# Nanobody replacements on a DUF433 protein surface

The surface this nanobody covers is mostly helical, with aromatic side chains set among polar and acidic ones near the end of the target chain. It belongs to a DUF433 domain-containing protein from Cyanobacteriota.

Target sequence: MNKRTQLLEVIAALPEELVDQALNYVQMLQHPIQITPGVCGGQARIRNTRIPLWTLVSYRQQGAPDEELLANYPGLTAEDLSAAWHYYEQNPEQIDQEIAQDDLV

Starting nanobody: EVQLVESGGGLVKPGGSLRLSCAASGRTIQYGDVAWFRQAPGKEREFVSAIKNRGDTRYADSVKGRFTISRDNAKNSLYLQMNSLRAEDTAVYYCAAKGLGGDIRIPELYDYWGQGTLVTVSS

In silico complex, binder last:
């Protein structure tokens, strides 16, 4: 049995009370940038962390290099940062607005 | 892991000055919002002052013009210069840190807290 078939069988047999957890985990593996109502104010975040994407972009714009960000956020990986920068390239207005809103509060 | 340790509290007469320090360890404070809160006996913890990570400062109305918040990134430290002290400033002062985002005046948004340092303003 290949690994993909095995995975599908495990998920199909999953108790209903665990389905939401499993779905969230698979979504994190497929989509390193997550948007969830009620988490980080509904802002884009890194995987299942509490780190809003706009904060990483703001630090980078202030001159923080990737290695410094990784040292200060031990749960982040270089792949997480690469995904964040790519997301910003695709959604600059969204992220710029979130950064600007933080300046007002 | 982030640890915050306050110092510089003590007894001072009205009109006097104190400088509070907060030494941070475990990570630099330059990547987040940092703040001072205070709690007087029998009262809720209240916002005093904050530095947003890009350097903008905020002050509670009751301390504007008398208190100055500052940060030294090289020493990973936060300071509060308190001048023209009044009896109403008597409280335990807490250093706090959070990541960016959310209202800096809301204590529940702060992830890291020091143990506090007592400031008493009395004749």
């Amino acid at each position: 049995m290949n690994k993909r078939t095995q995975l599908l069988e495990v998920i199909a047999a999953l108790p209903e009370e665990l389905v939401d957890q499993a779905l969230n985990y698979v979504q994190m593996l497929q989509h390193p940038i997550q948007i969830t109502p009620g988490v980080c104010g509904g802002q884009a975040r890194i995987r299942n962390t509490r780190i809003p994407l706009w904060t990483l972009v703001s630090y980078r714009q202030q001159g923080a290099p990737d290695e410094e960000l990784l040292a200060n956020y031990p749960g982040l990986t270089a792949e997480d940062l690469s995904a964040a920068w790519h997301y910003y390239e695709q959604n600059p207005e969204q992220i710029d607005q979130e950064i600007a809103q933080d300046d007002l509060v | 892991e982030v640890q915050l340790v306050e110092s510089g509290g003590g007894l001072v007469k009205p009109g006097g000055s104190l400088r509070l320090s907060c030494a941070a360890s475990g990570r630099t404070i330059q990547y987040g919002d940092v703040a001072w809160f205070r709690q007087a006996p029998g009262k809720e913890r209240e916002f005093v002052s904050a530095i947003k990570n890009r350097g903008d400062t905020r002050y509670a109305d009751s301390v504007k013009g008398r208190f100055t918040i500052s940060r030294d990134n090289a020493k990973n430290s936060l300071y509060l210069q308190m001048n023209s002290l009044r009896a109403e400033d008597t409280a335990v002062y807490y250093c706090a840190a959070k990541g960016l985002g959310g209202d800096i005046r809301i204590p529940e948004l702060y992830d890291y807290w020091g143990q506090g340092t007592l400031v008493t303003v009395s004749s």

All structures and outcomes here come from computation rather than experiment. Residues are numbered sequentially along each chain, not by an antibody scheme.

The nanobody starts with all three binding loops engaged. In CDR1, its Tyr31 lies against target Tyr59, Ala64, Glu68 and Asn72. In CDR2, its Lys52, Arg54 and Arg58 meet the target's acidic end, around Asp102 and Asp103. In CDR3, its Leu100 rests on target Trp54, Thr55 and Tyr59.

Every replacement is in the nanobody. Each design is made from and compared with the reference, the best design so far, and its replacements are kept only if it ranks higher.

## Tyr31Gly/Gly101Thr

Problem: How does Tyr31Gly/Gly101Thr, which removes a CDR1 ring and adds a CDR3 side chain, compare with the start?

Solution: It ranks lower. Tyr31 in the reference hydrogen-bonds to target Tyr59 and Glu68, and the Gly101 backbone to target Asp102. The variant cannot be placed reliably, so lost aromatic packing is only a plausible cause.

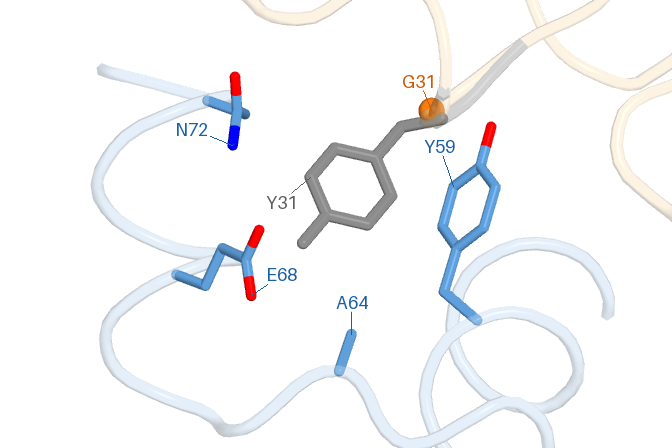
Tyr31Gly laid onto the earlier pose, with the old side chain gray, the new residue orange, and target Tyr59, Ala64, Glu68 and Asn72 blue. Only one of the repeated predictions is pictured each time, with dashes for its possible hydrogen bonds; some don't hold up in repeat predictions, and the text doesn't count them.

## Arg54Leu/Arg58Met

Problem: What happens when Arg54Leu/Arg58Met makes two charged CDR2 positions hydrophobic?

Solution: Predicted affinity falls. Both arginines hold target Asp103, Arg54 by a salt bridge and Arg58 by a hydrogen bond to its backbone. Neither new side chain can supply such bonds, a likely cost, although no dependable pose confirms it.

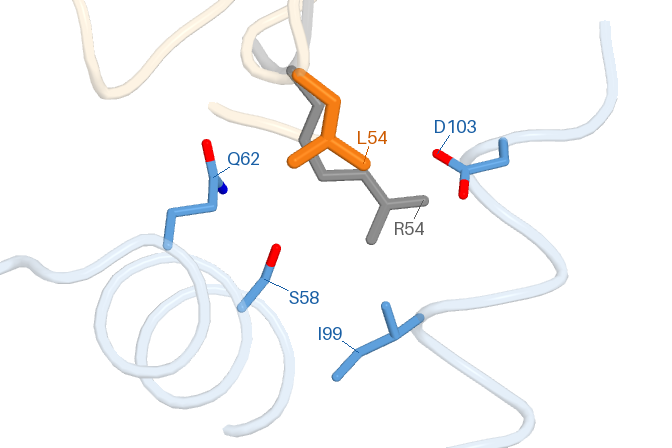
Arg54Leu beside target Ser58, Gln62, Ile99 and Asp103.

## Gly32Val/Gly101Met

Problem: Gly32Val/Gly101Met adds bulk to CDR1 and CDR3. Where does it rank?

Solution: It ranks lower. In the reference, Gly32 grazes target Tyr59 and the Gly101 backbone bonds to target Asp102. The variant's placement is uncertain, and the contacts do not reveal which replacement is responsible.

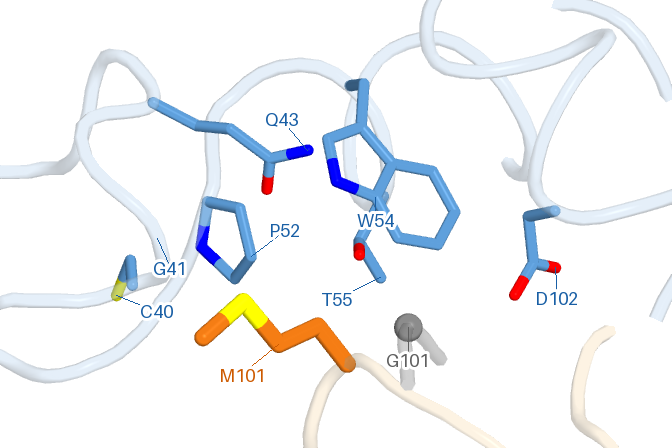
Gly101Met with target Pro52, Trp54, Thr55 and Asp102.

## Thr28Ile/Asn53Phe

Problem: What follows when Thr28Ile/Asn53Phe exchanges polar residues in CDR1 and CDR2 for hydrophobic ones?

Solution: Predicted affinity rises, and this design becomes the reference. Phe53 trades asparagine's hydrogen bond to target Gln62 for packing across Ser58, Tyr59 and Gln62, a patch that may suit a broad ring. Ile28 makes no lasting contact, but neighboring Arg27 gains a salt bridge to target Glu68. Either replacement could contribute.

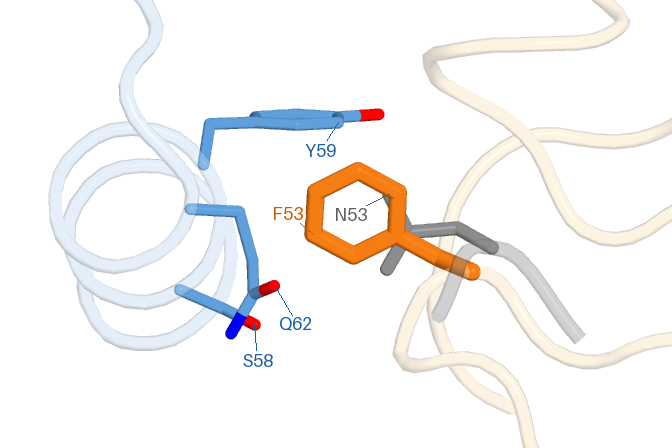
Asn53Phe beside target Ser58, Tyr59 and Gln62.

## Phe53Asn/Gly101Ala

Problem: How does Phe53Asn/Gly101Ala fare, restoring the CDR2 asparagine and adding a methyl group in CDR3?

Solution: It ranks far lower. The Phe53 ring that covers target Ser58, Tyr59 and Gln62 is gone, and alanine replaces a glycine lying close to target Trp54 and Asp102. Without a trustworthy pose, the size of the drop is unexplained.

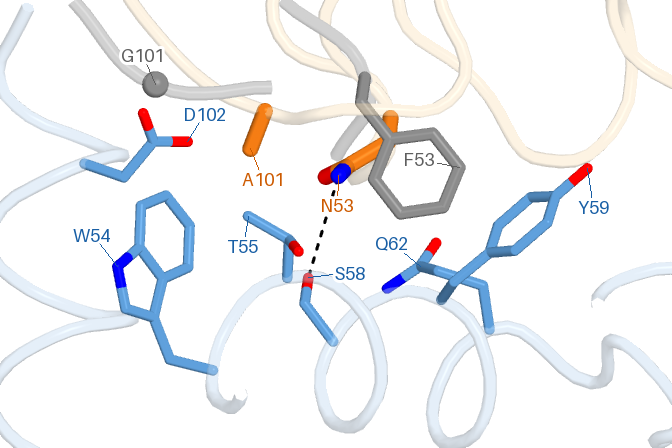
Phe53Asn/Gly101Ala with target Trp54, Ser58, Tyr59, Gln62 and Asp102.

## Phe53Asn/Arg58His

Problem: What does Phe53Asn/Arg58His, entirely within CDR2, do?

Solution: The pair is predicted to weaken binding. Asn53 hydrogen-bonds to target Gln62 but gives up the ring's packing on Ser58 and Tyr59. Nanobody His58, perhaps too short, loses arginine's bond to the backbone of target Asp103.

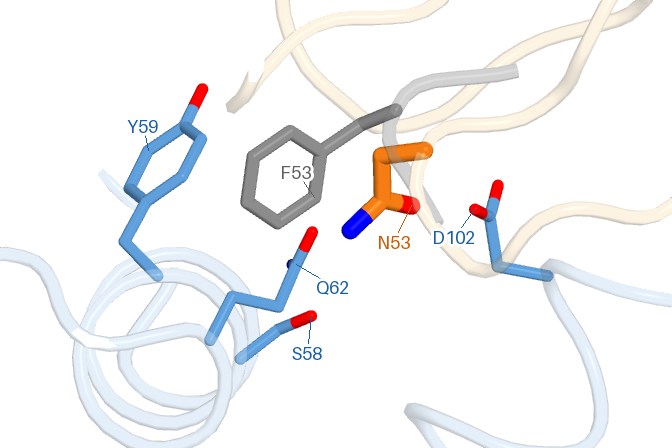
Phe53Asn near target Ser58, Tyr59, Gln62 and Asp102.

## Tyr31Lys/Gly99Ile

Problem: Tyr31Lys/Gly99Ile puts a charge in CDR1 and a branched side chain in CDR3. What is the effect?

Solution: Predicted affinity is far lower. Gly99 has no stable contact to lose, whereas Tyr31 lies against target Tyr59, Ala64 and Glu68. Flexible lysine probably substitutes poorly for that flat ring, though the variant has no reliable pose and isoleucine may also matter.

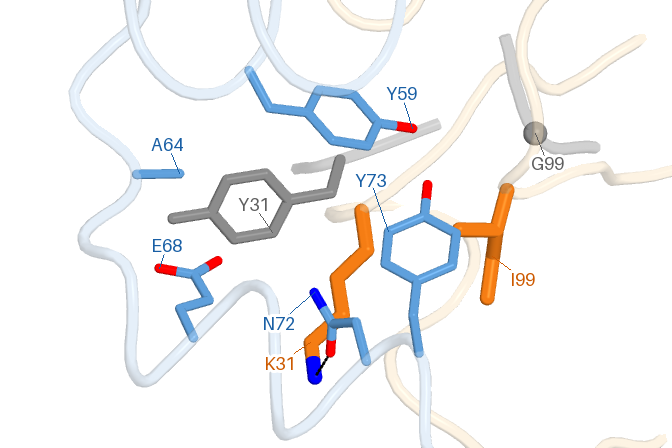
Tyr31Lys/Gly99Ile with target Tyr59, Ala64, Glu68, Asn72 and Tyr73.

## Ile28Thr/Gly99Lys

Problem: Where does Ile28Thr/Gly99Lys rank, with threonine back in CDR1 and lysine in CDR3?

Solution: It ranks higher and becomes the reference. Unlike glycine, Lys99 rests against target Tyr73, and its backbone hydrogen-bonds to target Tyr59 and Tyr73, suggesting a role for shape more than charge. Thr28 only brushes target Glu68.

The pose also shifts. Nanobody Tyr31 gains contact with target Gln62, Phe53 now lies on target Ile99, Asp102 and Asp103, and Leu100 sits against target Tyr73.

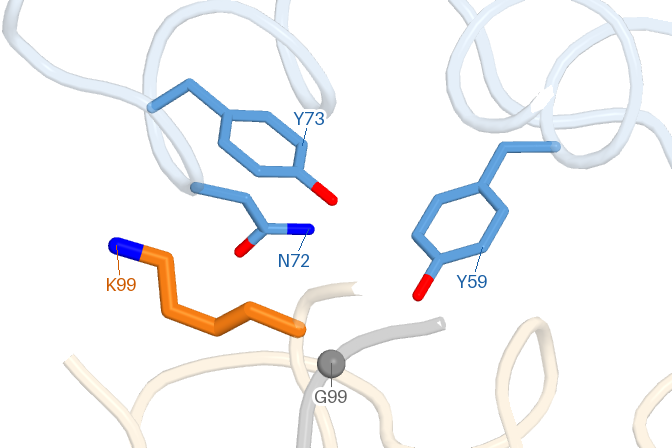
Gly99Lys beside target Tyr59, Asn72 and Tyr73.

## Leu100Trp/Gly101Phe

Problem: What comes of the adjacent aromatic rings that Leu100Trp/Gly101Phe places in CDR3?

Solution: Predicted affinity falls sharply. In the reference, Leu100 contacts target Tyr73, while Gly101 skims target Trp54, Thr55 and Asp102. Two large rings may exceed the available room, but the variant's pose is too uncertain to tell.

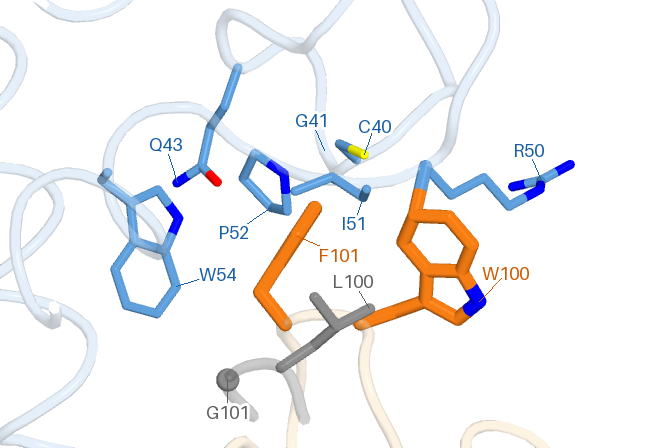
Leu100Trp/Gly101Phe with target Arg50, Ile51, Pro52 and Trp54.

## Gly32Ala/Gly102Ser

Problem: How do the small additions of Gly32Ala/Gly102Ser, in CDR1 and CDR3, affect the design?

Solution: It ranks far lower. The backbone bond from nanobody Gly102 to target Asp102 disappears, and neither new residue keeps a steady contact. Nearby Tyr31 loses its bonds to target Gln62 and Glu68. One or both glycines may allow a loop shape that side chains disfavor.

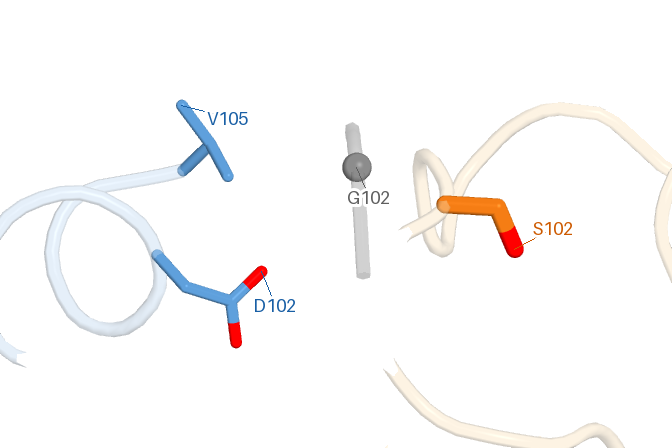
Gly102Ser near target Asp102 and Val105.

## Arg27Gln/Phe53His

Problem: Arg27Gln/Phe53His removes a CDR1 charge and makes the CDR2 ring polar. How does it compare?

Solution: Predicted affinity is lower. Gln27 retains little of arginine's packing on target Ala71 and Asn72. His53 bonds to target Ser58 instead of covering Ile99, Asp102 and Asp103. Nanobody Lys99 also loses its backbone bonds, so the cost may be spread across the loops.

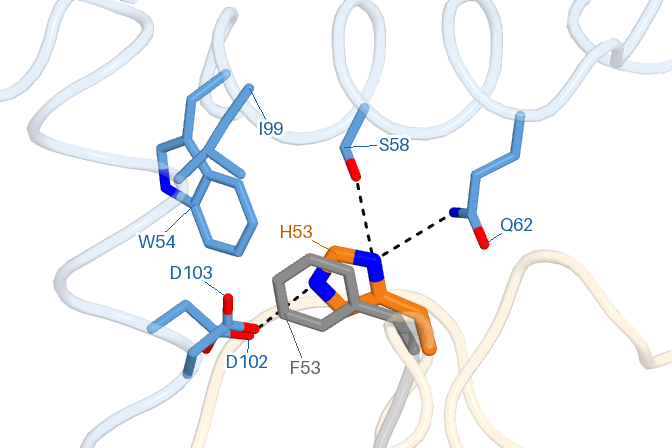
Phe53His with target Ser58, Ile99, Asp102 and Asp103.

## Phe53Asn/Asp56Ser

Problem: What happens when Phe53Asn/Asp56Ser puts two small, neutral, polar residues in CDR2?

Solution: The pair is predicted to strengthen binding and is carried forward. Asn53 replaces ring packing with hydrogen bonds to target Ser58, Asp102 and, through its backbone, Gln62. Ser56 removes a negative charge near target Asp103, and nanobody Arg54 gains bonds to target Ser58 and Gln61.

Phe53Asn also appears in earlier, lower-ranking designs, so the shifted pose or relief of charge repulsion may make the difference here.

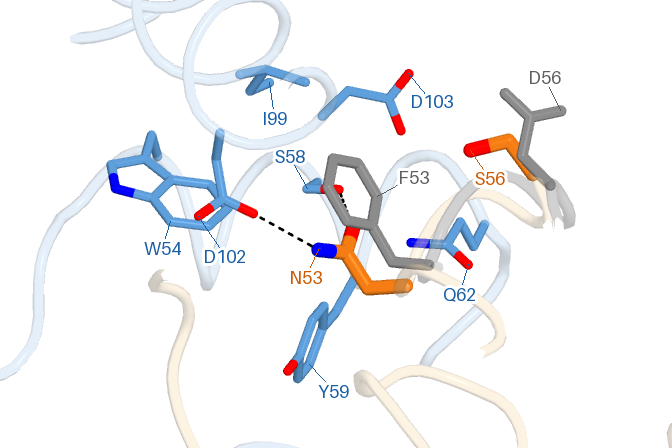
Phe53Asn/Asp56Ser with target Ser58, Gln62, Asp102 and Asp103.

## Gln30Asn/Arg54Ser

Problem: What is the effect of shortening side chains in CDR1 and CDR2 with Gln30Asn/Arg54Ser?

Solution: Predicted affinity falls steeply. Ser54 bonds to target Asp103 but lacks arginine's reach to Ser58, Gln61 and Ile99. Asn30 loses a faint contact with target Gln62, and nanobody Leu100 leaves target Tyr73. The drop cannot be assigned to losing arginine alone.

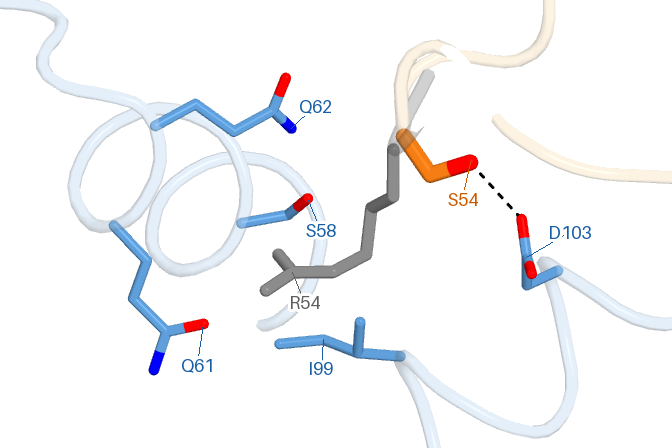
Arg54Ser beside target Ser58, Gln61, Ile99 and Asp103.

## Leu100His/Ile104Leu

Problem: How does Leu100His/Ile104Leu, which alters two hydrophobic CDR3 residues, rank?

Solution: It ranks much lower. His100 keeps the contact with target Tyr73 and adds Ile51 and Pro52, while Leu104 loses the backbone-to-backbone bond with target Val105. That loss, or a polar ring in largely nonpolar surroundings, may outweigh the added packing.

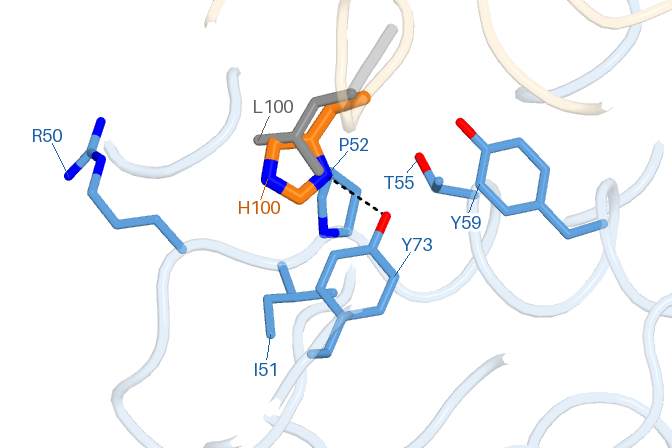
Leu100His among target Ile51, Pro52, Tyr59 and Tyr73.

## Arg54Gly

Problem: What does Arg54Gly do by removing a CDR2 side chain altogether?

Solution: Predicted affinity is about the same, and the reference stays. Arginine's contacts with target Ser58, Gln61 and Ile99 vanish, but nanobody Tyr31 gains a bond to target Glu68 and the bonds of Asn53 rearrange. These adjustments may compensate, so a well-connected side chain need not be essential.

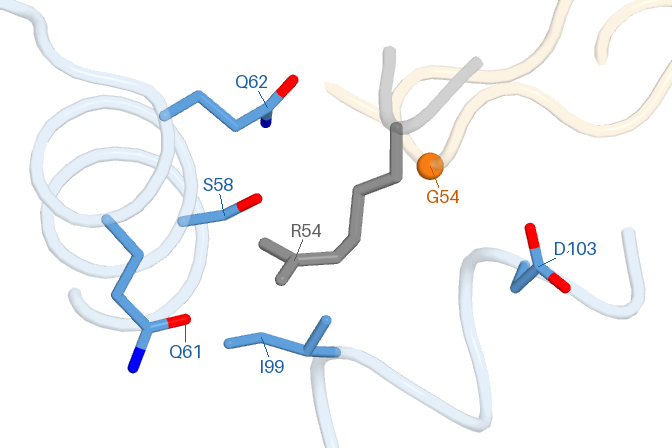
Arg54Gly near target Ser58, Gln61, Ile99 and Asp103.

## Tyr31Asn/Ile104Ala

Problem: Tyr31Asn/Ile104Ala shrinks one residue each in CDR1 and CDR3. What results?

Solution: The pair is predicted to weaken binding greatly. Asn31 contacts target Tyr59 and bonds to Glu68, but no longer covers Gln62, Gly63 and Ala64 as tyrosine does. Ala104 preserves the backbone bond to target Val105, which points toward the missing ring without isolating it.

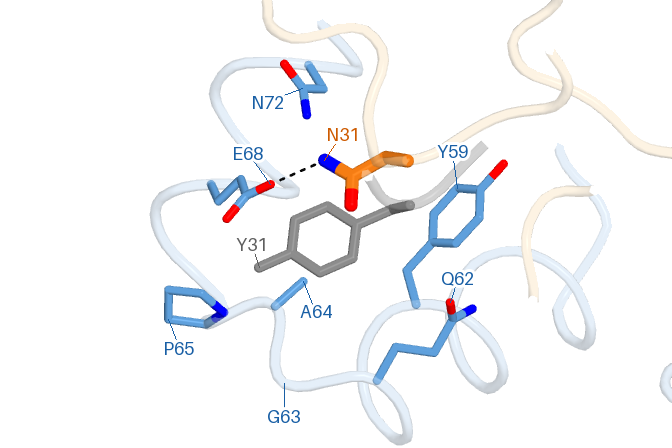
Tyr31Asn with target Tyr59, Gln62, Gly63, Ala64 and Glu68.

## Tyr31Leu/Gly32Asn

Problem: How do the neighboring CDR1 replacements Tyr31Leu/Gly32Asn fare?

Solution: The design ranks lower. Of tyrosine's packing partners, Leu31 keeps only target Tyr59, to which Asn32 adds a hydrogen bond. CDR2 loses bonds too, including that from Arg54 to target Ser58. Leucine may be too compact to stand in for the ring.

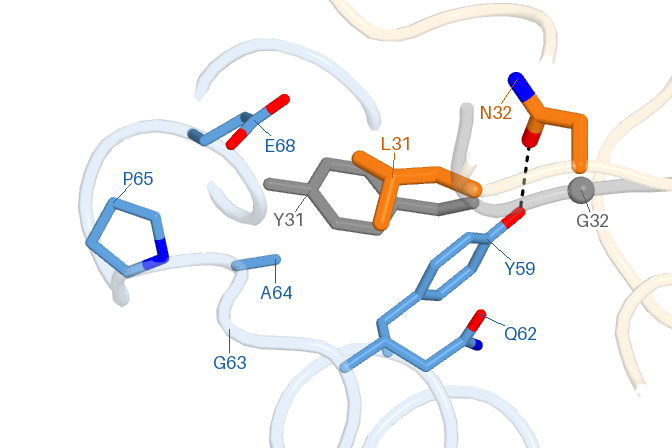
Tyr31Leu/Gly32Asn beside target Tyr59, Gln62, Gly63 and Ala64.

## Lys52His/Lys99Leu

Problem: What follows when Lys52His/Lys99Leu replaces lysines in CDR2 and CDR3?

Solution: Predicted affinity is much lower. His52 hydrogen-bonds to target Asp102 and Asp103 but lacks lysine's salt bridge to Asp102. Leu99 retains the backbone bonds to target Tyr59 and Tyr73. Reduced positive charge against an acidic surface may contribute, as may the lost bonds from Asn53 to target Ser58 and from Ile104 to target Val105.

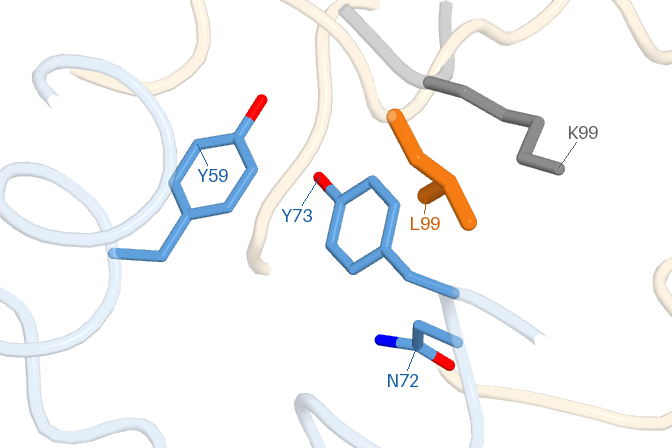
Lys99Leu with target Tyr59, Asn72 and Tyr73.

## Gly101Leu

Problem: What does Gly101Leu do by adding a hydrophobic side chain to CDR3?

Solution: Predicted affinity rises greatly, making this the reference. Where glycine makes only glancing contact, Leu101 settles against target Trp54, Thr55 and Tyr59. Covering this largely aromatic patch probably explains the gain, even though nanobody Lys52 loses its salt bridge.

Designs with threonine, methionine, alanine or phenylalanine here rank lower, but each carries a second replacement on an earlier reference. They therefore do not show that the position needs glycine.

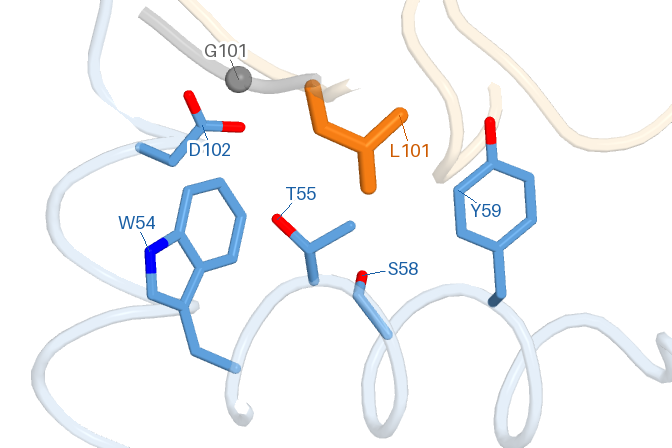
Gly101Leu with target Trp54, Thr55, Ser58, Tyr59 and Asp102.

## Asp56Ser/Gly99Lys/Gly101Leu

The best design overall carries Asp56Ser/Gly99Lys/Gly101Leu, with positions 28 and 53 back at their starting residues. It ranks far higher than the start, and its interface is predicted with confidence.

Final nanobody: EVQLVESGGGLVKPGGSLRLSCAASGRTIQYGDVAWFRQAPGKEREFVSAIKNRGSTRYADSVKGRFTISRDNAKNSLYLQMNSLRAEDTAVYYCAAKKLLGDIRIPELYDYWGQGTLVTVSS

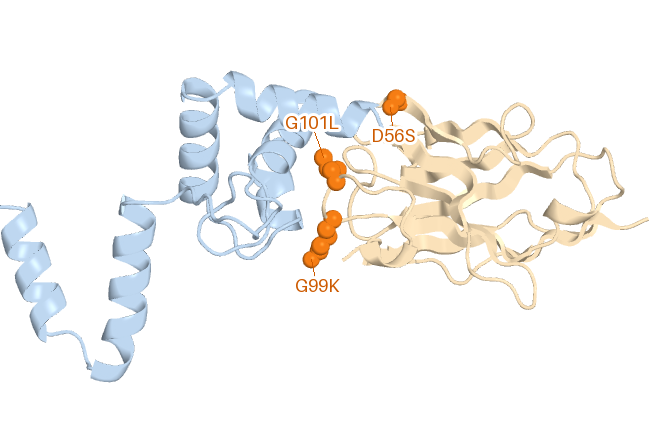
The whole final complex, with the target pale blue, the nanobody pale orange and the side chains that differ from the start as orange spheres.

## What this target wants from a binder

The predictions favor covering the target's aromatic residues. The clearest case is leucine at nanobody position 101, against target Trp54, Thr55 and Tyr59. Beside it, Leu100 meets target Ile51 and Tyr73, and the Lys99 backbone bonds to target Tyr59 and Tyr73. In CDR1, they favor tyrosine at 31, spread over target Tyr59 and Gln62 through Pro65, with Arg27 pairing with target Glu68.

Toward the target's acidic end, they favor positive or neutral polar side chains. Nanobody Lys52, Arg58 and Arg105 bond to the target backbone, Ser56 avoids a like charge, and Asn53 bonds to target Ser58. Nanobody position 54 accepts glycine about as well as arginine in the one setting tested.

The predictions argue against replacing Tyr31, stripping several positive charges, placing large rings at both 100 and 101, or adding side chains at glycines 32 and 102. These cautions all rest on paired replacements, so they apply more firmly to the combinations tried than to any single residue.